Side chains at the interface of a helical minibinder and an H protein

A tyrosine lay on a strand in the middle of the site, with valines nearby and acidic residues all around. It belonged to the target, the glycine cleavage system H protein from an unclassified Spirochaetota bacterium. The binder was a 66-residue minibinder with two arginine-rich helices. All structures and outcomes here were model predictions, with no experimental testing.

Target sequence: MERKFTKEHEWISCEKGVCTVGISNYAQKELGDVVYVSLTKDIGDKVNKGDDVAEIESVKSVSQIYAPVAGEVAEFNSIFEDESQSGAVNEDPYGKGWIFKLKISDEKELNDLLSEKDYEDYIKTL

Starting binder: QRLTREEIKRIFRQARRVLRRRERRILRRLGGSDSAEAKRRRRQIRRKFRKIFRAILERLRKRLRQ

Folding the sequences together gives this model.
């Protein structure tokens, strides 16, 4: 499924009502070396668009990761339970570095998000 | 005392390993109950450890810039 983006630098890709969420390549470059990733919600919690779901700590700073669309928190990437694997966010932000999954019921909210092309145009203005 | 980026990662990784073991032990003692009270208590424990991890990183970050 095509990745969609938020202006807060989350990406989301959905397949059959289950969406994978992570941060963009631009965002991981701005953060620097990631050392800690955690959920701020529990698995099974319902969230609204813009709710705080996860937190990423780097050697430079901290960033909140928000829900791109409403849904239920379905999964946290277990790779981050290993202290040595946090760098997956930097190395492969669109693949192995995904953060959490949402189970959604209304895919129409995806239409309000930026296409990859529009997102690339947006980050040029920053 | 100034720390390199790699030293901060190493120090934090070690601290996280120790503290995560303690956190997991505490969460196991609370069990897997689905009651609202148990869920609230688990969230409180996780939030407390997140604050500790953040505090450690904030102290380490100060040494990167000095």
């Amino acid at each position: 499924m095509e990745r969609k983006f938020t202006k807060e630098h989350e990406w989301i890709s959905c397949e059959k009502g289950v969406c994978t969420v992570g941060i963009s390549n631009y965002a991981q470059k701005e953060l620097g070396d990631v050392v800690y990733v955690s959920l701020t919600k529990d698995i099974g919690d319902k969230v609204n668009k813009g709710d705080d779901v996860a937190e990423i700590e780097s050697v430079k700073s901290v960033s909140q990761i928000y829900a791109p669309v409403a849904g239920e928190v379905a999964e946290f990437n277990s790779i981050f339970e290993d202290e040595s694997q946090s760098g997956a966010v930097n190395e492969d932000p669109y693949g192995k570095g995904w953060i959490f999954k949402l189970k959604i019921s209304d895919e129409k909210e995806l239409n309000d998000l930026l296409s990859e092309k529009d997102y690339e145009d947006y980050i040029k203005t920053l | 005392q100034r720390l390199t980026r790699e030293e901060i990662k190493r120090i934090f990784r070690q601290a996280r390993r120790v503290l995560r073991r303690r956190e997991r032990r505490i969460l196991r003692r609370l069990g897997g109950s689905d009651s609202a009270e148990a869920k609230r208590r688990r969230r409180q424990i996780r939030r407390k450890f997140r604050k500790i991890f953040r505090a450690i990183l904030e102290r380490l970050r100060k040494r990167l810039r000095q």

At the outset, binder Phe12, Arg16 and Phe53 lay against target Tyr36, while binder Arg61 reached the target segment from Glu57 to Ser61. Each round made substitutions in the incumbent, the best binder up to that point, and was judged against it.

Round 1 introduced Arg5Ser, Lys39Glu and Arg50Trp, and predicted binding weakened greatly. On the first helix, Arg5 had formed a salt bridge with target Asp33. On the second, Arg50 had hydrogen-bonded to the backbone of target Leu39, and Lys39 had no steady partner. The variant could not be placed reliably. Losing positive charge opposite an acidic surface may have contributed.

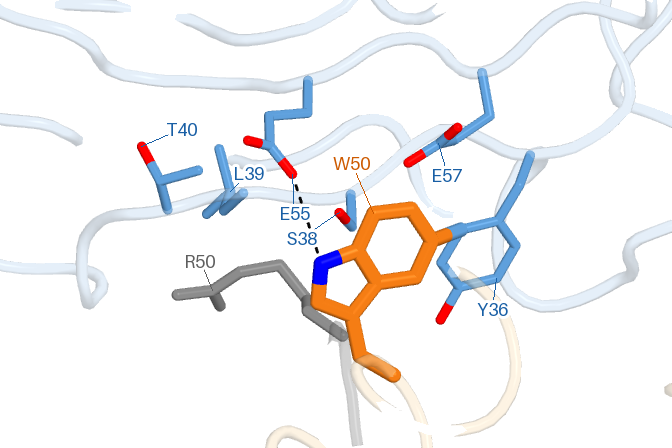
Arg50Trp near target Tyr36, Ser38 and Leu39, with the old side chain gray, the new one orange and target residues blue. Dashes in these pictures mark polar contacts in a single prediction; only those that persist from model to model count as bonds in the text.

Round 2 tested Arg16Phe, and predicted affinity was far higher than the incumbent's. Arg16, on the first helix, had rested against target Tyr36 and Glu83 and hydrogen-bonded to the backbone of target Phe80. Phenylalanine gave up that bond but kept the packing, and binder Leu64 gained contact with target Lys60. A rigid, nonpolar ring probably suited the tyrosine better than a flexible, charged chain. This variant became the incumbent.

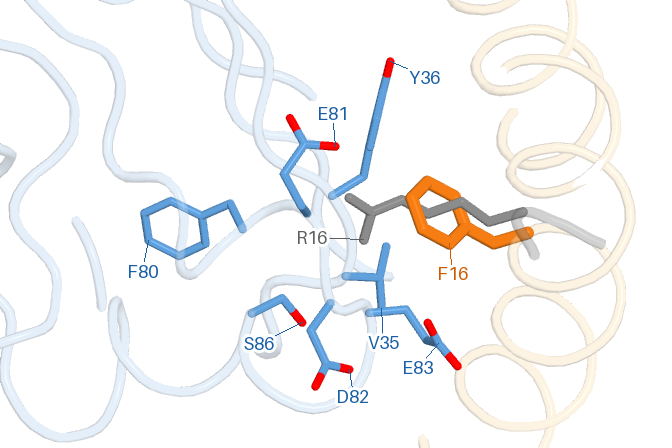
Arg16Phe beside target Tyr36, Phe80 and Glu83.

For round 3, the model suggested that Arg13Phe with Arg43Lys left affinity much lower than before. Arg13, on the first helix, had touched target Glu83, and Arg43, on the second, had paired with target Asp42. No dependable complex emerged to show whether lysine could preserve that salt bridge.

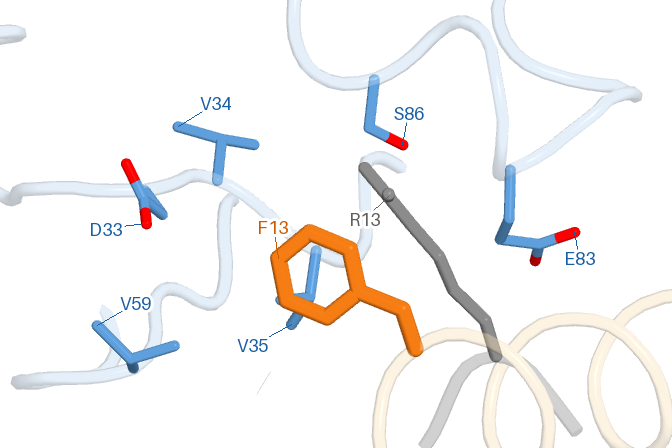
Arg13Phe near target Val35, Val59 and Glu83.

Under Arg13Phe alone, in round 4, the modelled interaction was strongly disfavoured. The binder again lacked a convincing placement, so replacing the arginine beside target Glu83 with a ring was enough to cause the loss in this background.

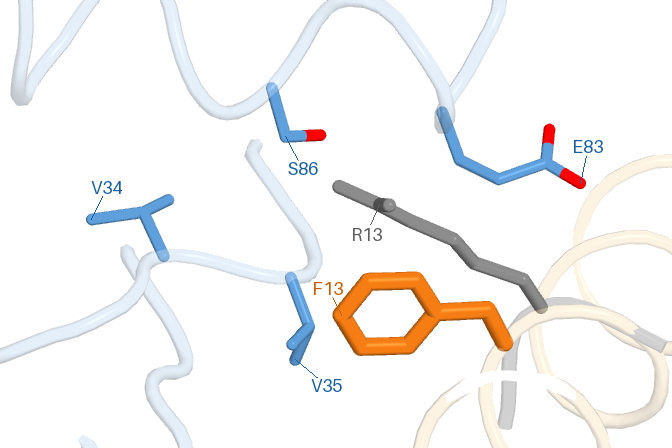
Arg13Phe near target Val34, Val35, Glu83 and Ser86.

Round 5 put Phe16Met, Arg24Leu and Arg61Ala in the binder, predicted to make it far poorer than the incumbent. These removed the ring against target Tyr36, a salt bridge from Arg24 to target Glu81, and the bonds from Arg61 to target Glu57 and the neighbouring backbone. The binding mode became uncertain, and the losses could not be separated.

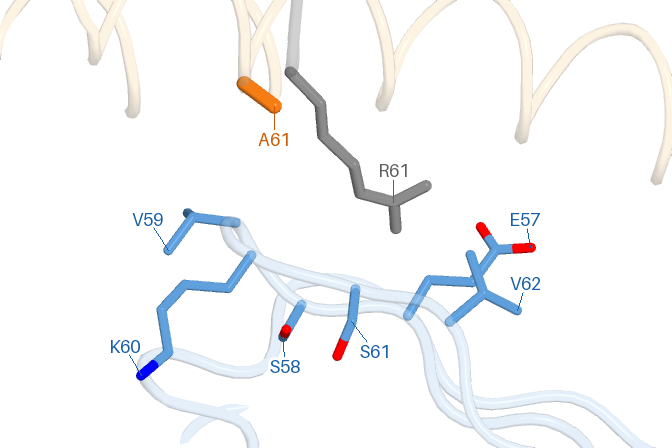
Arg61Ala beside target Glu57 through Val62.

When round 6 introduced Arg13Phe and Arg54Val together, predicted binding improved. Phe13 packed against target Val35 in place of the old contact with Glu83. Arg54, on the second helix, had bridged to target Glu55 and Glu57, whereas valine only grazed them and Tyr36. Binder Arg47 gained a salt bridge with target Asp42, and binder Leu57 reached target Tyr36.

Since Arg13Phe alone had fared badly, Arg54Val made the difference in that background, perhaps because a shorter side chain let the helices settle differently. Both substitutions were carried forward.

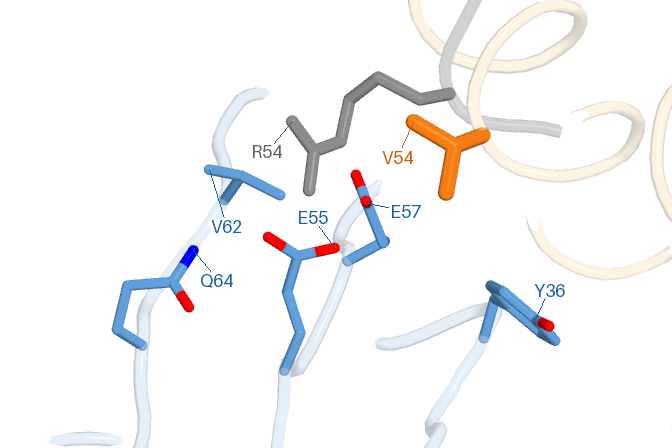
Arg54Val near target Tyr36, Glu55 and Glu57.

Round 7 tested Arg5Met, Phe16His and Arg61Ser, and computed affinity was far lower. Arg5 had leaned on target Val59, Phe16 on target Tyr36, and Arg61 along the target's Glu57 to Ser61 segment. No reliable arrangement was found. Histidine is more polar than phenylalanine, and serine lacks arginine's reach and charge, so either could have mattered.

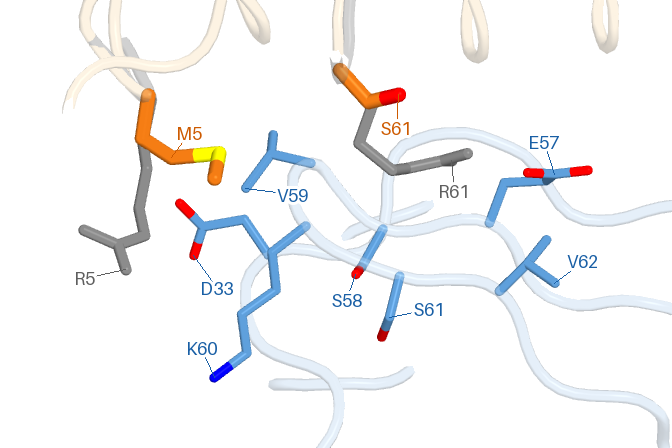
Arg61Ser and Arg5Met near target Asp33 and Glu57 through Val62, with the designs superposed.

In round 8, the model suggested that Arg5Glu with Arg50Thr left affinity far below the incumbent's. Arg5 had touched target Val59, while Arg50 had come to lie along target Tyr36, hydrogen-bonding to Ser38 and pairing with Glu55. The binder adopted another orientation, with neither replacement in steady contact. Threonine was probably too short for those partners, and glutamate may have been repelled by the acidic surface.

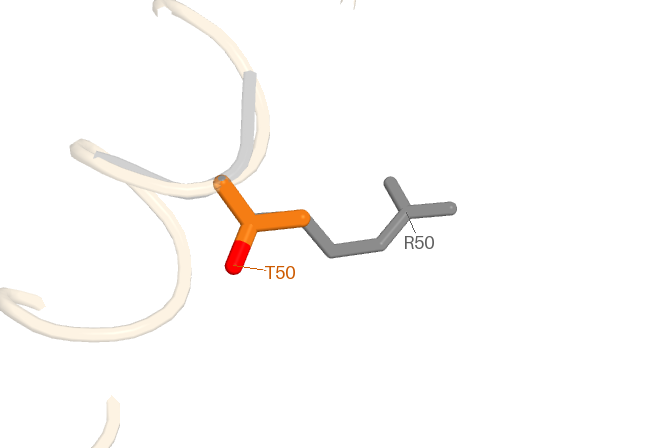
Arg50Thr with the designs superposed and no target residues drawn.

Under Phe53Trp, in round 9, the predicted interaction was heavily disfavoured. Phe53 had packed against target Tyr36 from the second helix, and the variant yielded no trustworthy complex. Tryptophan kept the aromatic character, so its greater bulk was a plausible cause.

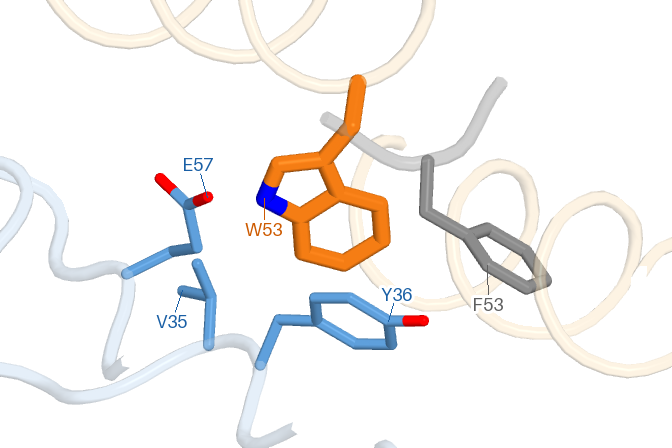
Phe53Trp beside target Val35, Tyr36 and Glu57.

Round 10 combined Phe13Tyr, Phe16Ile and Arg61Ser, predicted to give a much poorer binder. They added a hydroxyl to the ring on target Val35, exchanged the ring on target Tyr36 for a branched chain, and removed the salt bridge to target Glu57. Without a credible bound structure, no single cause could be assigned.

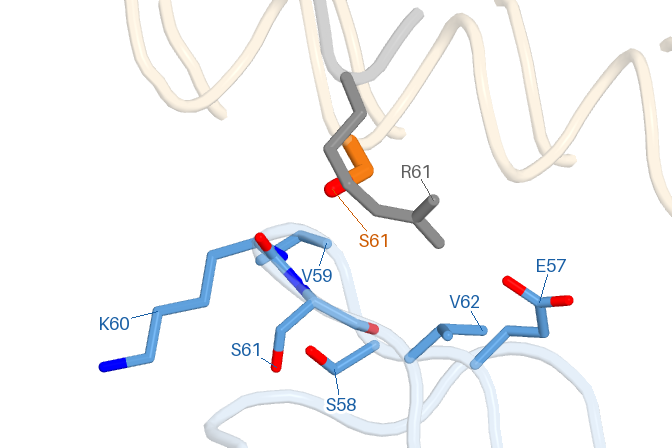
Arg61Ser beside target Glu57 through Val62, with the designs superposed.

With Arg43His and Leu57Arg introduced in round 11, predicted binding weakened sharply. Arg43 had paired with target Asp42, and Leu57 had nestled against target Val35, Tyr36 and Glu57. The variant found no clear placement. Mostly neutral histidine would make a poor salt bridge, and arginine may have brought charge into a largely nonpolar contact.

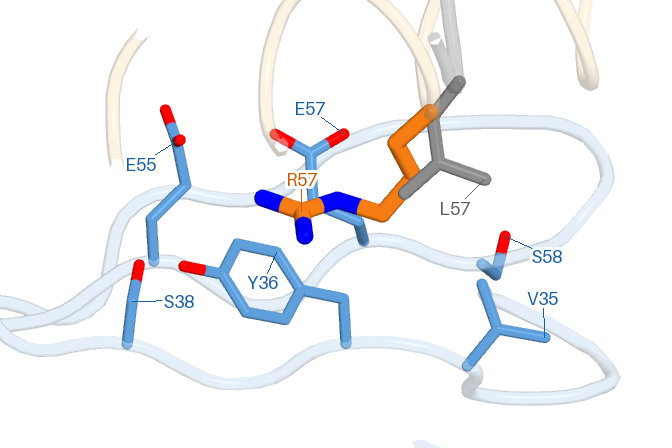
Leu57Arg near target Val35, Tyr36 and Glu57, with the designs superposed.

Round 12 tested Phe12Leu, Phe16Met and Arg50Lys, and modelled affinity was much lower. Both phenylalanines had touched target Tyr36, but Leu12 retained only target Val35 and Met16 only target Glu83. Lys50 preserved the bonds to target Ser38 and Glu55. The binder shifted, separating its Arg47 from target Asp42 and its Leu57 from target Tyr36. The missing rings seemed the likelier cause.

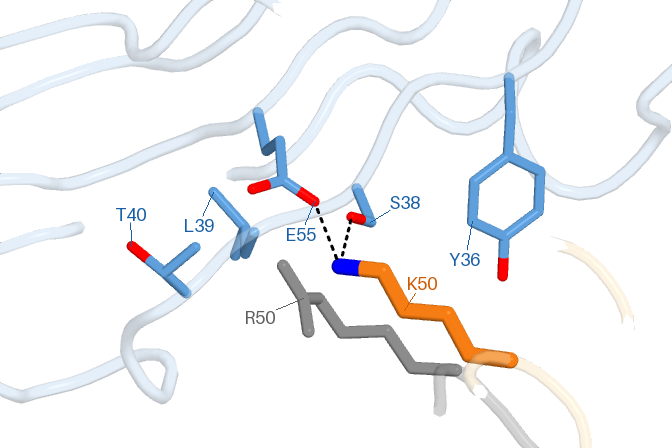
Arg50Lys near target Tyr36, Ser38 and Glu55.

For round 13, the model suggested that Arg10Glu, Arg20Lys and Glu58Ala left affinity higher than before. Positions 10 and 58 had no steady target contact before or after. Arg20, on the first helix, had hydrogen-bonded to the backbone of target Glu81, which Lys20 merely brushed. Elsewhere, binder Arg61 gained a hydrogen bond to the backbone of target Val59, and binder Leu64 packed against that valine. The substituted residues' own contacts did not explain the gain. All three were carried forward.

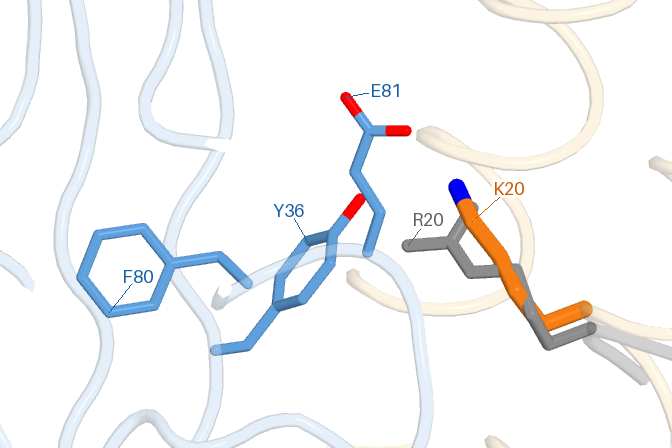
Arg20Lys near target Tyr36, Phe80 and Glu81.

Under Phe12His with Phe16Arg, in round 14, the computed interaction was strongly disfavoured. Phe12 had covered target Val35 and Tyr36, and Phe16 now spanned target Tyr36 and Glu81 through Ser84. The polar replacements gave no reliable complex, consistent with a preference for nonpolar rings there.

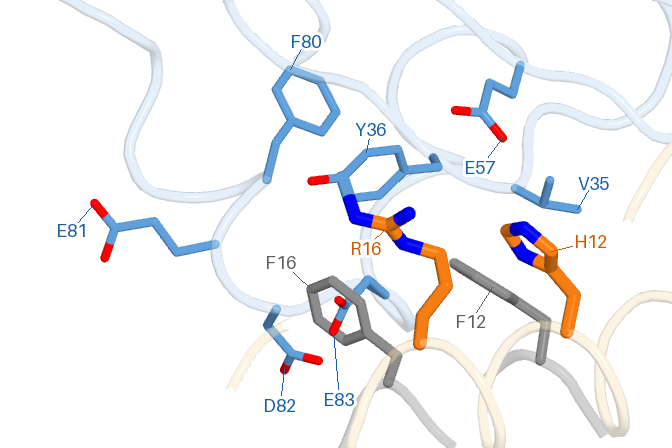
Phe16Arg and Phe12His near target Val35, Tyr36 and Glu83.

Round 15 put Phe12Ser and Arg17Lys in the binder, predicted to make it far poorer. Ser12 traded the packing on target Val35 and Tyr36 for a hydrogen bond to target Glu83, while Lys17 lost the salt bridge that Arg17 had made with that glutamate. Binder Lys9 gained contact with target Val35, but Arg61 lost its backbone bond to target Val59, and Leu64 left that valine. The new contacts apparently compensated poorly.

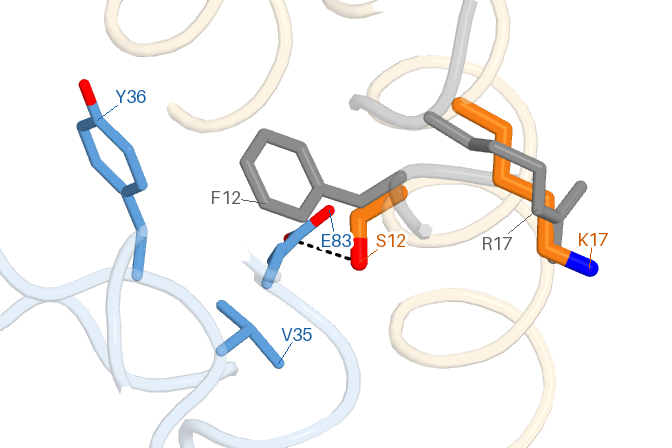
Phe12Ser and Arg17Lys near target Val35, Tyr36 and Glu83.

When round 16 introduced Phe13Leu, Phe16His and Arg61Tyr, predicted binding weakened greatly. The binder sat differently, although Leu13 still touched target Val35. His16 met target Val35, Tyr36 and Glu57 but left the stretch from Glu81 to Ser84. Tyr61 kept contact with target Val59 and Lys60 but could not replace the salt bridge to Glu57.

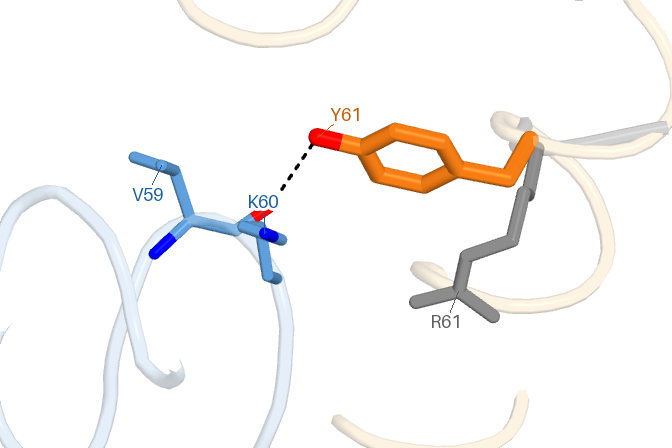
Arg61Tyr beside target Val59 and Lys60, with the designs superposed.

Round 17 tested Phe16Thr and Arg61Phe, and predicted affinity was far lower. No dependable placement was obtained. Threonine was presumably too small to span target Tyr36 and the acidic stretch, and phenylalanine could offer neither charge to target Glu57 nor side-chain hydrogen bonds to the nearby backbone.

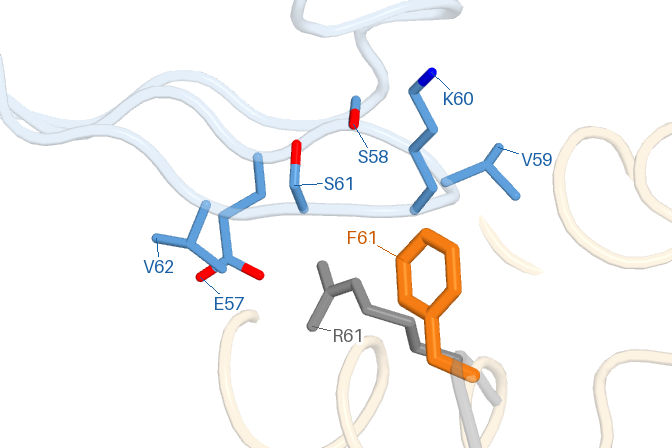
Arg61Phe beside target Glu57 through Val62, with the designs superposed.

In round 18, the model suggested that Phe12Leu alone left affinity much lower than before. Leucine kept target Val35 but lost Tyr36. Binder Leu57 also left that tyrosine, Phe16 left target Glu81, and Arg61 moved a backbone bond from target Val59 to Ser61. A new salt bridge from binder Lys20 to target Glu83 did not compensate. Hydrophobicity alone seemed insufficient without the ring's broad face.

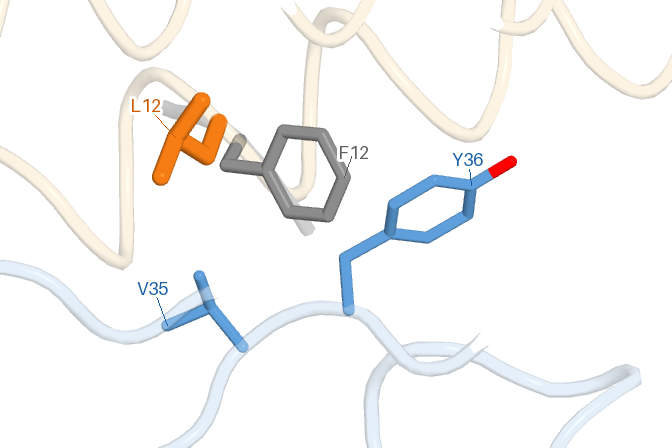
Phe12Leu beside target Val35 and Tyr36.

Under Phe13Gly, Arg43Lys and Ile45Thr, in round 19, the predicted interaction was heavily disfavoured. Phe13 had packed against target Val35 and Arg43 had paired with target Asp42, while Ile45 had no steady target partner. The binder took another orientation, with none of the replacements holding a contact. Glycine and threonine may also have destabilised the helices.

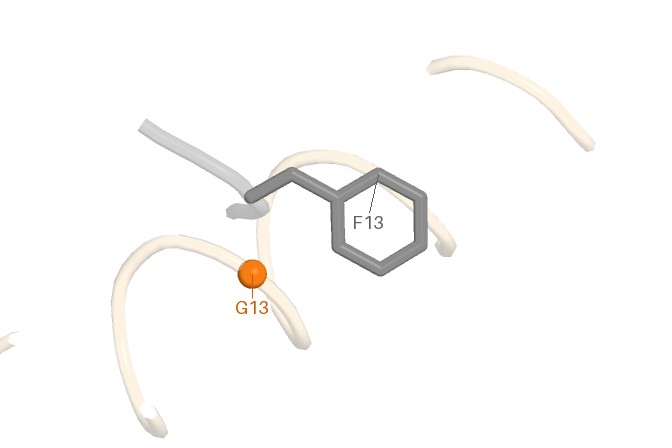
Phe13Gly with the designs superposed and no target residues drawn.

The best design overall came from round 13 and carried Arg10Glu, Arg13Phe, Arg16Phe, Arg20Lys, Arg54Val and Glu58Ala. It was predicted to bind far better than the starting binder, with a confidently modelled interface.

Final binder: QRLTREEIKEIFFQAFRVLKRRERRILRRLGGSDSAEAKRRRRQIRRKFRKIFVAILARLRKRLRQ

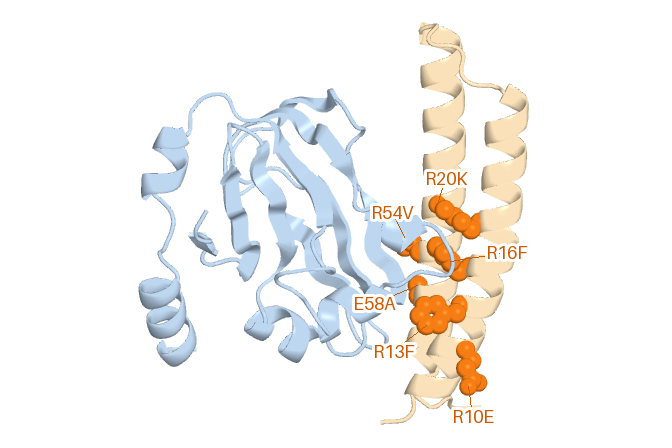
The final complex, with the target pale blue, the binder pale orange and side chains that differ from the start as orange spheres.

The predictions favoured a nonpolar centre over target Val35 and Tyr36, built from binder Phe12, Phe16, Phe53 and Leu57. Single substitutions supported phenylalanine over leucine at 12, over arginine at 16 and over tryptophan at 53. Phe13 joined this centre, but was favoured only alongside the short Val54.

Around the centre, the favoured design placed long, positive side chains opposite target acids: Lys9 at Asp33, Arg17 at Glu83, Arg24 at Asp82, Arg43 and Arg47 at Asp42, Arg50 at Glu55, and Arg61 at Glu57. Arg61 also bonded to the adjoining target backbone, and every variant replacing it fared badly, though each carried other substitutions. The predictions argued against shrinking, enlarging or adding polarity to the central rings, and against assuming that a salt bridge was always worth more than close nonpolar packing.